The surface this minibinder covered was an exposed strand of the target, the loops around it and a charged patch on nearby helices. The target was a CarD C-terminal domain-containing protein from Holdemania, possibly just one domain of it. All structures and outcomes here were computed, and none was measured at the bench.

Target sequence: MSIDQKRICLRKALKNGRIEIEIHLLKGGTSFMFKEKDYVRYGSRGIFQVEQIIKKELKPRHPETCYVLSSVYGIHTQIVTPASNPQLRRVMNREEIDRMIDEMPLLESDWIDDKRKREETYRSILEEGDGHKLAQLIISIYSQKQDKLKDRKSLSRTDAEMLERAEDLLHEEISLSFKIKKEEVADYLLSRLKNK

Starting binder: MKIEFPPKIKYKDGLSIYVSIPEDGKDEYLVNVFRVSSDIHEYIEQKVPKSEKSEKLIEKIRKIVEKGISSKEDFDEVLELLDELQRSSKKE

Backbone model:
Amino acid sequence: MSIDQKRICLRKALKNGRIEIEIHLLKGGTSFMFKEKDYVRYGSRGIFQVEQIIKKELKPRHPETCYVLSSVYGIHTQIVTPASNPQLRRVMNREEIDRMIDEMPLLESDWIDDKRKREETYRSILEEGDGHKLAQLIISIYSQKQDKLKDRKSLSRTDAEMLERAEDLLHEEISLSFKIKKEEVADYLLSRLKNK
Amino acid sequence: MKIEFPPKIKYKDGLSIYVSIPEDGKDEYLVNVFRVSSDIHEYIEQKVPKSEKSEKLIEKIRKIVEKGISSKEDFDEVLELLDELQRSSKKE
């Protein structure tokens, strides 16, 4: 199946009145895990907002309830995905984030020496998007960064990228729940973690 | 002008990627992805500003897709490059 055929099918479904009709039906009768305007975490892709709930035939002859998701941060990204997608998670609320931040100073590094195992583990954590595991990952890489700095060395490119990705994901969720600008989250965290 | 990546896959999961420049003089790619796995079919659309970085990432994706996505490693690499595209515009 060519890309043009898939675009036509998807655009036809989006441009025809079917999507509007399906939205009315979904709003009128069904209980959903998420509702329009809810924020969701989509794995390693970050925070999205539910724009619409539609009935869509993404698999041939299998119409199913789908979310139309729009990115909150970064470049504009729209995703149409089944409501059953297991990578969709509830965003952390303020209380959950406060608890995570308070626990961060108590975390000890669990650095994995084997590069291949470390990369596999970190990729898995980024895809899962669990806040506590992200915090642990950040503490472990940051601790290694400080140790290397004592010898006037730096993190490998891969480890630096993993730290950046993990911080980005966590900052998005903090920015959203605390209603502060994403670029201000790093300073907020430093202030809060320093001297409690 | 439209740029189409060749489709095909020898790995059971799949990606169909379509990259187009939406209009004359526009400095923006439209990247459409139809992703297939055993349990999930999804459609992703990204509006990606043209830059040296985004062009390199799209070229990397093109090369992998042209050889054919034949393993989970190939599939995952393309997904990671697409995620990097999403993040790349934040630097500006």

The binder's third strand ran alongside the target's, with binder residues 43, 45 and 47 making backbone hydrogen bonds to target Val80, Gln78 and His76. Its second helix reached target Ile75, Arg123 and Arg165. Each variant was built on and compared with the template, meaning the best design up to then. Swaps always refer to the binder.

His41→Gln + Pro49→Ser was predicted to weaken binding greatly. His41 had hydrogen bonded to the backbone of target Leu58 and rested against Leu58 and Lys59, while Pro49 lay on target Ile75. Giving up a ring at each end of the strand may have loosened it, but the variant could not be placed reliably, and neither swap could be singled out.

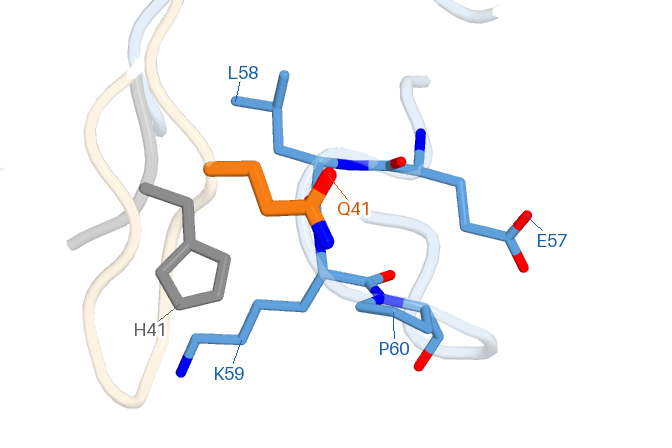
His41→Gln laid onto the template's pose near target Leu58 and Lys59, with the old side chain gray, the new one orange and target residues blue. Here and below, any dashes link polar atoms that lie close in one sampled model; the text counts only contacts that most of the models share.

With Tyr43→Ile + Glu80→Gln + Gln86→Met, the modelled interface deteriorated sharply, leaving no dependable pose. Tyr43 had paired with target Val80 through its backbone, Glu80 had formed a salt bridge with target Arg123, and Gln86 had hydrogen bonded to the backbone of target Arg45 while touching Ile75. Isoleucine can still pair in a strand, so the lost charge and lost amide were plausible suspects, though the missing ring could also have mattered.

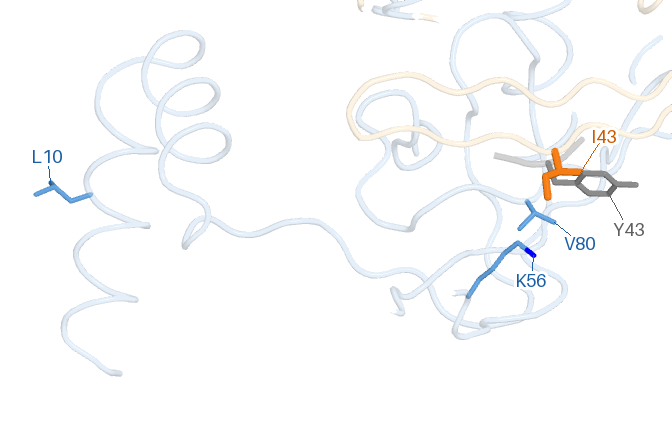
Tyr43→Ile, with target Leu10, Lys56 and Val80.

Leu79→Glu was predicted to be harmless but no gain, so the template stayed. Neither side chain held a steady contact from this spot on the second helix. The pose did shift: binder Ile44 gained packing on target Arg45, while binder Ile40 left target Asn85 and binder Glu42 left target Thr81.

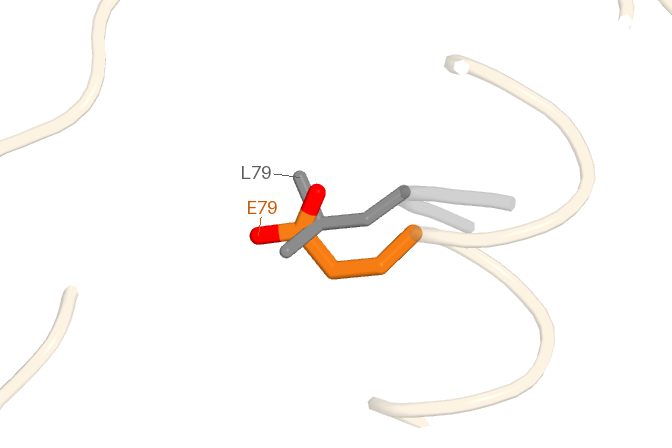
Leu79→Glu, with the old binder laid onto the new pose and no target residue near enough to draw.

Ser20→Asp was predicted to strengthen binding and became the template. Position 20, on the first strand, had no lasting contact with the target before or after, so the contacts did not explain the gain.

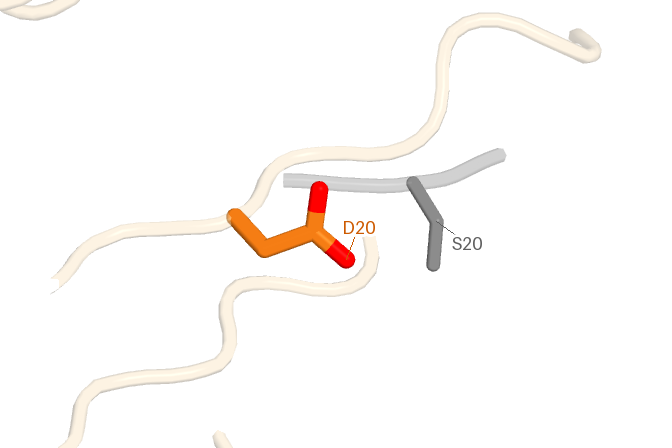
Ser20→Asp, with the old binder laid onto the new pose and no target residue in range.

Tyr11→Leu + Glu42→Lys + Arg87→His was predicted to be very harmful, and no trustworthy pose emerged. Tyr11 sat in a loop with no stable target contact, and Arg87 had leaned on the like-charged target Arg165. Glu42 had hydrogen bonded to target Tyr42 and Thr81 and formed a salt bridge with target Arg45. A lysine there might have been repelled by that arginine, although the swap was not tested alone.

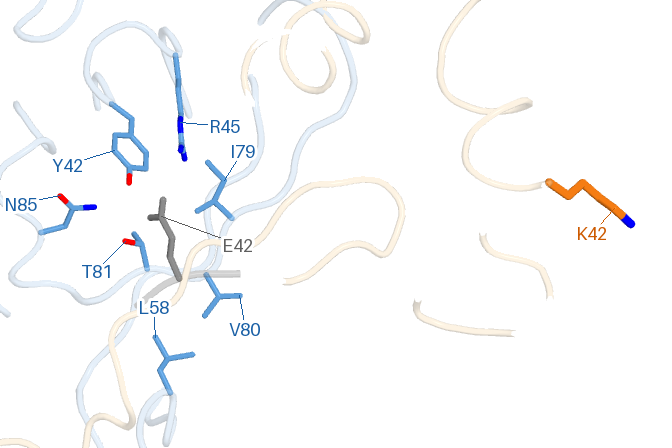
Glu42→Lys laid onto the template's pose, among target Tyr42, Arg45 and Thr81.

Tyr11→Gly + Ile44→Val + Ser89→Gly was also predicted to diminish binding severely. Ile44 had packed against target Ile79, and Ser89 against target Ile75. Valine offers less hydrophobic surface, and glycines can loosen a loop or helix. Any of these might explain why the binder found no convincing position.

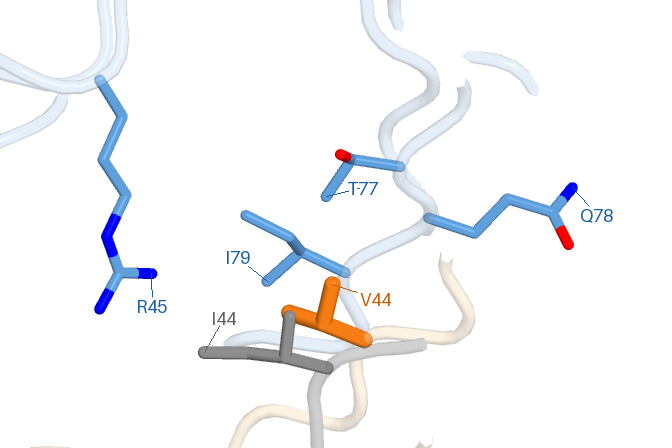
Ile44→Val laid onto the template's pose, near target Arg45 and Ile79.

The modelled interface became far worse with Tyr43→Phe + Glu80→Val + Lys90→Glu, which had no reliable pose. Phenylalanine kept the ring at the position paired with target Val80. In this template, Glu80 only grazed target Arg123 and Arg165, and Lys90 only grazed target Asp168. Removing an acid near arginines and adding one near an aspartate may still have spoiled the charge match.

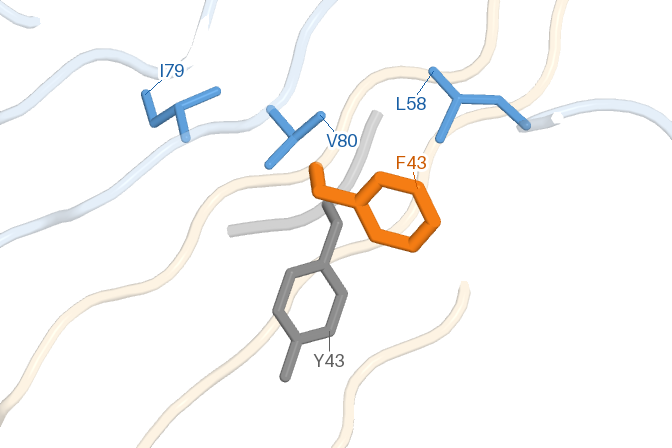
Tyr43→Phe laid onto the template's pose, beside target Leu58, Ile79 and Val80.

Asn32→Glu + Glu42→Thr was predicted to boost binding, and both swaps were carried forward. Position 32, on the second strand, made no steady contact either way. Thr42 kept the hydrogen bond and packing with target Thr81 but gave up the contacts with target Tyr42 and Arg45, so that salt bridge was evidently dispensable. Threonine suits strands, and its shorter reach may have let the neighbours settle closer. Binder Asp39 gained a salt bridge with target Lys59, and binder Ile40 and Ile44 gained packing on target Pro82 and Arg45, respectively. Binder Arg35 no longer sat near the like-charged Arg45, though binder Gln46 lost touch with target Ile75. The credit could not be divided between the swaps.

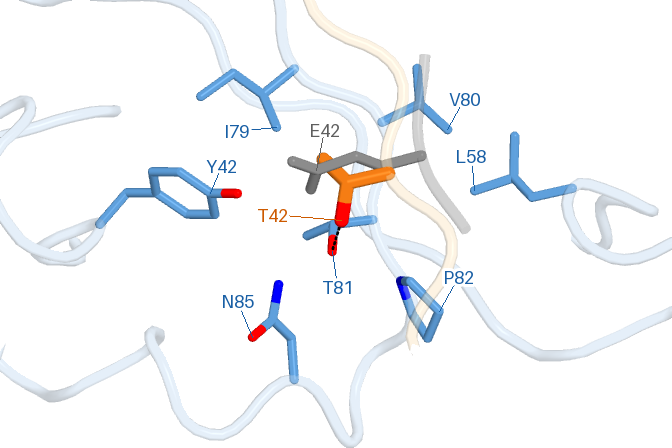
Glu42→Thr, with target Tyr42, Thr81 and Pro82.

Lys60→Arg left predicted binding about unchanged and was not kept. It exchanged one positive side chain for another on the first helix, and neither engaged the target.

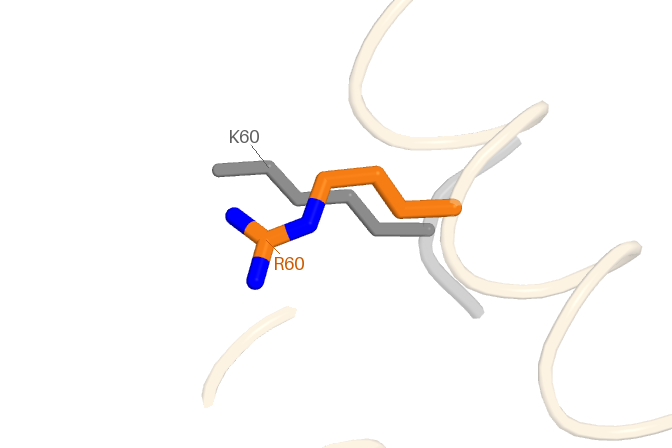
Lys60→Arg, with no target residue close enough to show.

Lys53→Arg + Gln86→His was predicted to weaken binding drastically, and the pose became uncertain. Lys53, on the first helix, had no steady target contact. Gln86 had by now been hydrogen bonding to target Arg45, backbone included, and packing against Arg45, Ile75 and Thr77. A rigid ring may not have reproduced that fit in this template.

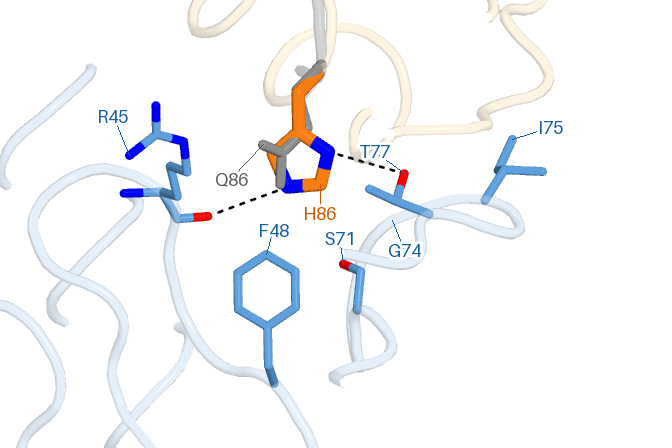
Gln86→His, with target Arg45, Phe48, Ile75 and Thr77.

Lys53→Arg alone was predicted to be neutral, and the template stayed. The arginine made no steady contact either. That pointed to His86, or its combination with Arg53, as the trouble in the previous variant.

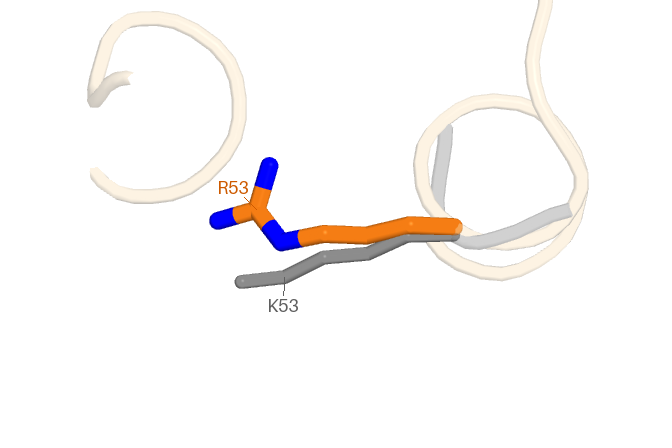
Lys53→Arg, too far from the target for any of its residues to be drawn.

Tyr11→Phe + Tyr43→Phe + Asp83→Glu looked conservative, yet was predicted to do great harm, with no credible pose. Tyr11 had no regular target contact, Tyr43 had both paired with and packed on target Val80, and Asp83 had formed a salt bridge with target Arg165. The lost hydroxyls or the longer acid might have mattered, but the contacts gave no clear cause.

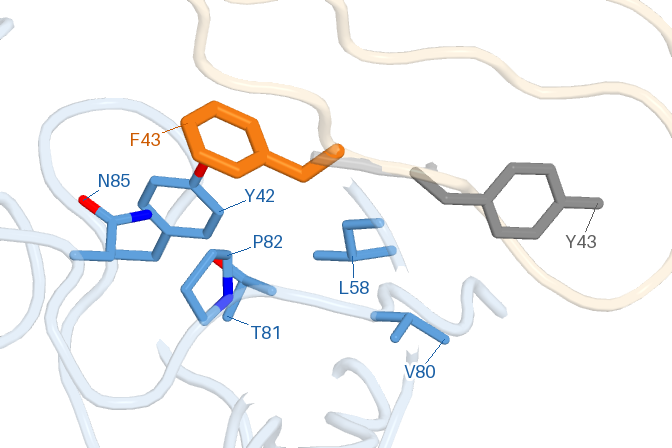
Tyr43→Phe, with target Leu58, Val80 and Pro82.

For Ile44→Asn + Gln86→Leu, the modelled interface deteriorated badly and the binder could not be positioned with any certainty. Asparagine put a polar group where Ile44 had packed on target Arg45 and Ile79. Leucine could not make the side-chain hydrogen bonds that Gln86 had offered Arg45. Both swaps plausibly mismatched their surroundings.

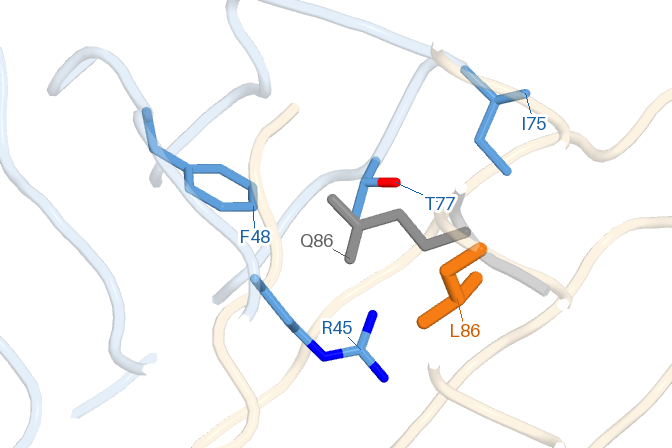
Gln86→Leu laid onto the template's pose, near target Arg45, Ile75 and Thr77.

Gln86→Trp by itself was predicted to diminish binding heavily, again without a dependable pose. This isolated position 86 as sensitive. The large indole was probably too bulky for the space among target Arg45, Ile75 and Thr77.

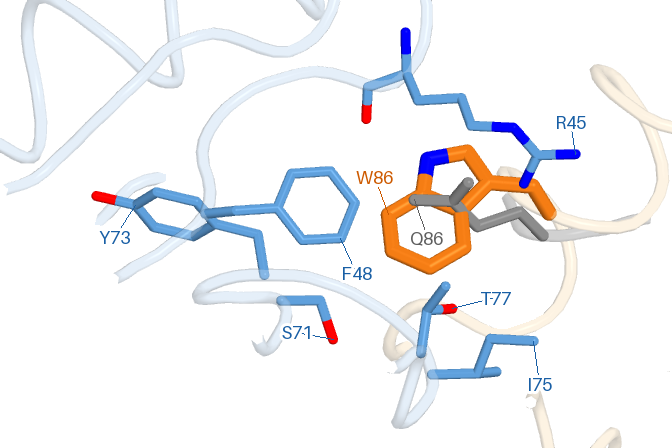
Gln86→Trp laid onto the template's pose, with target Arg45, Phe48, Ile75 and Thr77.

Glu45→Gln + Glu80→Asp + Gln86→His was predicted to be helpful, and the whole set entered the template. Gln45 preserved the backbone pairing with target Gln78. Asp80 formed salt bridges with target Arg123 and Arg165, where Glu80 had bridged only to Arg123. His86 kept the hydrogen bond to the backbone of target Arg45, though not the other bond to that residue, and packed on Arg45 and Thr77. It also hydrogen bonded to Thr77, and its backbone bonded to that of target Ile75 in place of the earlier packing. Elsewhere, binder Gln46 regained Ile75 and binder Asp76 came against Arg123.

Since His86 had fared poorly alongside Arg53, its value seemed to depend on context. Perhaps the shorter acid seated the helix in a way that accommodated the ring, but no variant tested that.

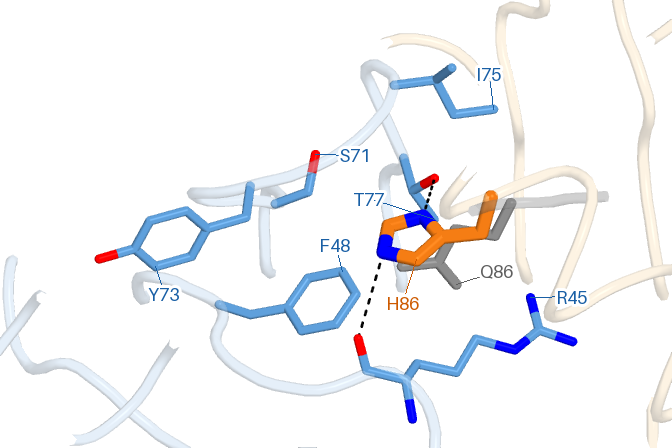
Gln86→His, with target Arg45, Ser71, Ile75 and Thr77.

Lys47→His + Lys60→Arg + Glu84→Met was predicted to weaken binding substantially. The pose shifted, and His47 lost the backbone pairing that Lys47 had made with target His76. Binder Asp39 lost its salt bridge to target Lys59, and binder Gln46 and His86 lost their hydrogen bonds to target Arg45. Positions 60 and 84 had no steady contact before or after, and Arg60 had earlier been neutral. Fraying at the strand's end was therefore a reasonable guess, though Met84 was not ruled out.

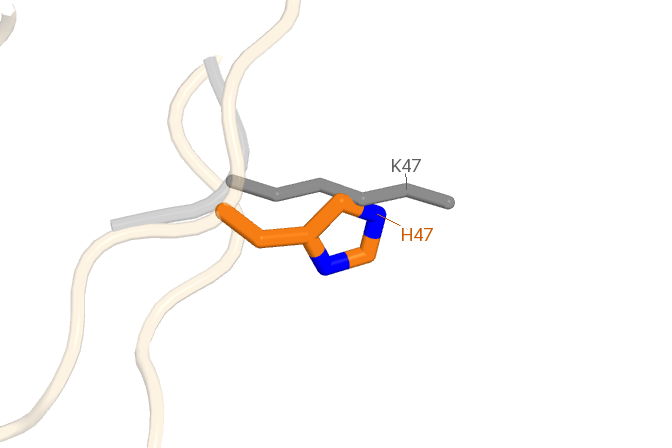
Lys47→His, with the old binder laid onto the new pose and no target residue close by.

Tyr18→Glu + Gln46→Met made little difference to the modelled interface and was not adopted. Position 18, on the first strand, never held a steady contact. Met46 kept the packing on target Ile75 and Thr77 but lost the hydrogen bond to target Arg45, suggesting that packing mattered more at this position.

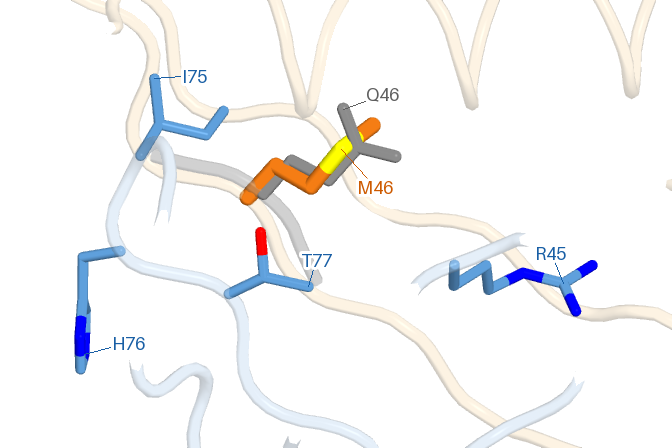
Gln46→Met, with target Arg45, Ile75, His76 and Thr77.

The best design overall carried Ser20→Asp + Asn32→Glu + Glu42→Thr + Glu45→Gln + Glu80→Asp + Gln86→His. It was predicted to bind far better than the starting binder, and its interface was modelled with confidence.

Final binder: MKIEFPPKIKYKDGLSIYVDIPEDGKDEYLVEVFRVSSDIHTYIQQKVPKSEKSEKLIEKIRKIVEKGISSKEDFDEVLDLLDELHRSSKKE

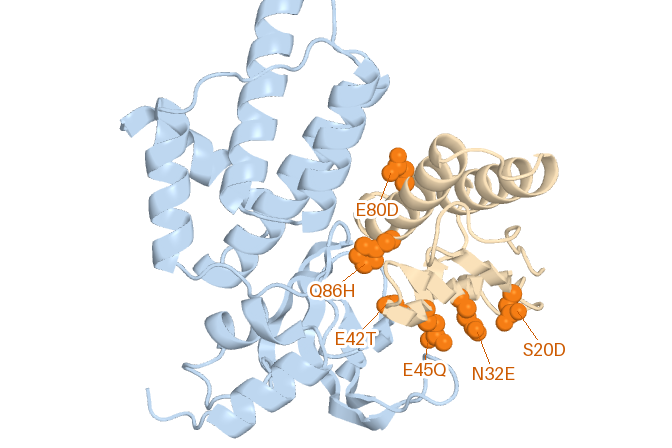
The final complex, with the target pale blue, the binder pale orange and side chains that differ from the start as orange spheres.

The predictions favored a binder strand that stayed paired with target His76, Gln78 and Val80, through binder Lys47, Gln45 and Tyr43. Along it, they favored a small polar threonine at 42 for target Thr81, hydrophobic isoleucines at 40 and 44 for target Pro82 and Ile79, and glutamine or methionine at 46 to cover target Ile75 and Thr77. Binder Asp39 and His41 met the loop at target Leu58 and Lys59, and binder Pro49 lay on Ile75. On the second helix, the preferred design had aspartates at 80 and 83 facing the patch formed by target Arg123 and Arg165. At 86 it needed a moderately sized hydrogen bonder for target Arg45 and Thr77, either glutamine or, alongside Gln45 and Asp80, histidine.

The clearest thing the predictions disfavored was tryptophan at binder position 86. On weaker evidence from combined swaps, they also argued against methionine or leucine there, lysine at 42, a smaller or polar residue at 44, losing the acid at 80, and replacing Tyr43 or Lys47.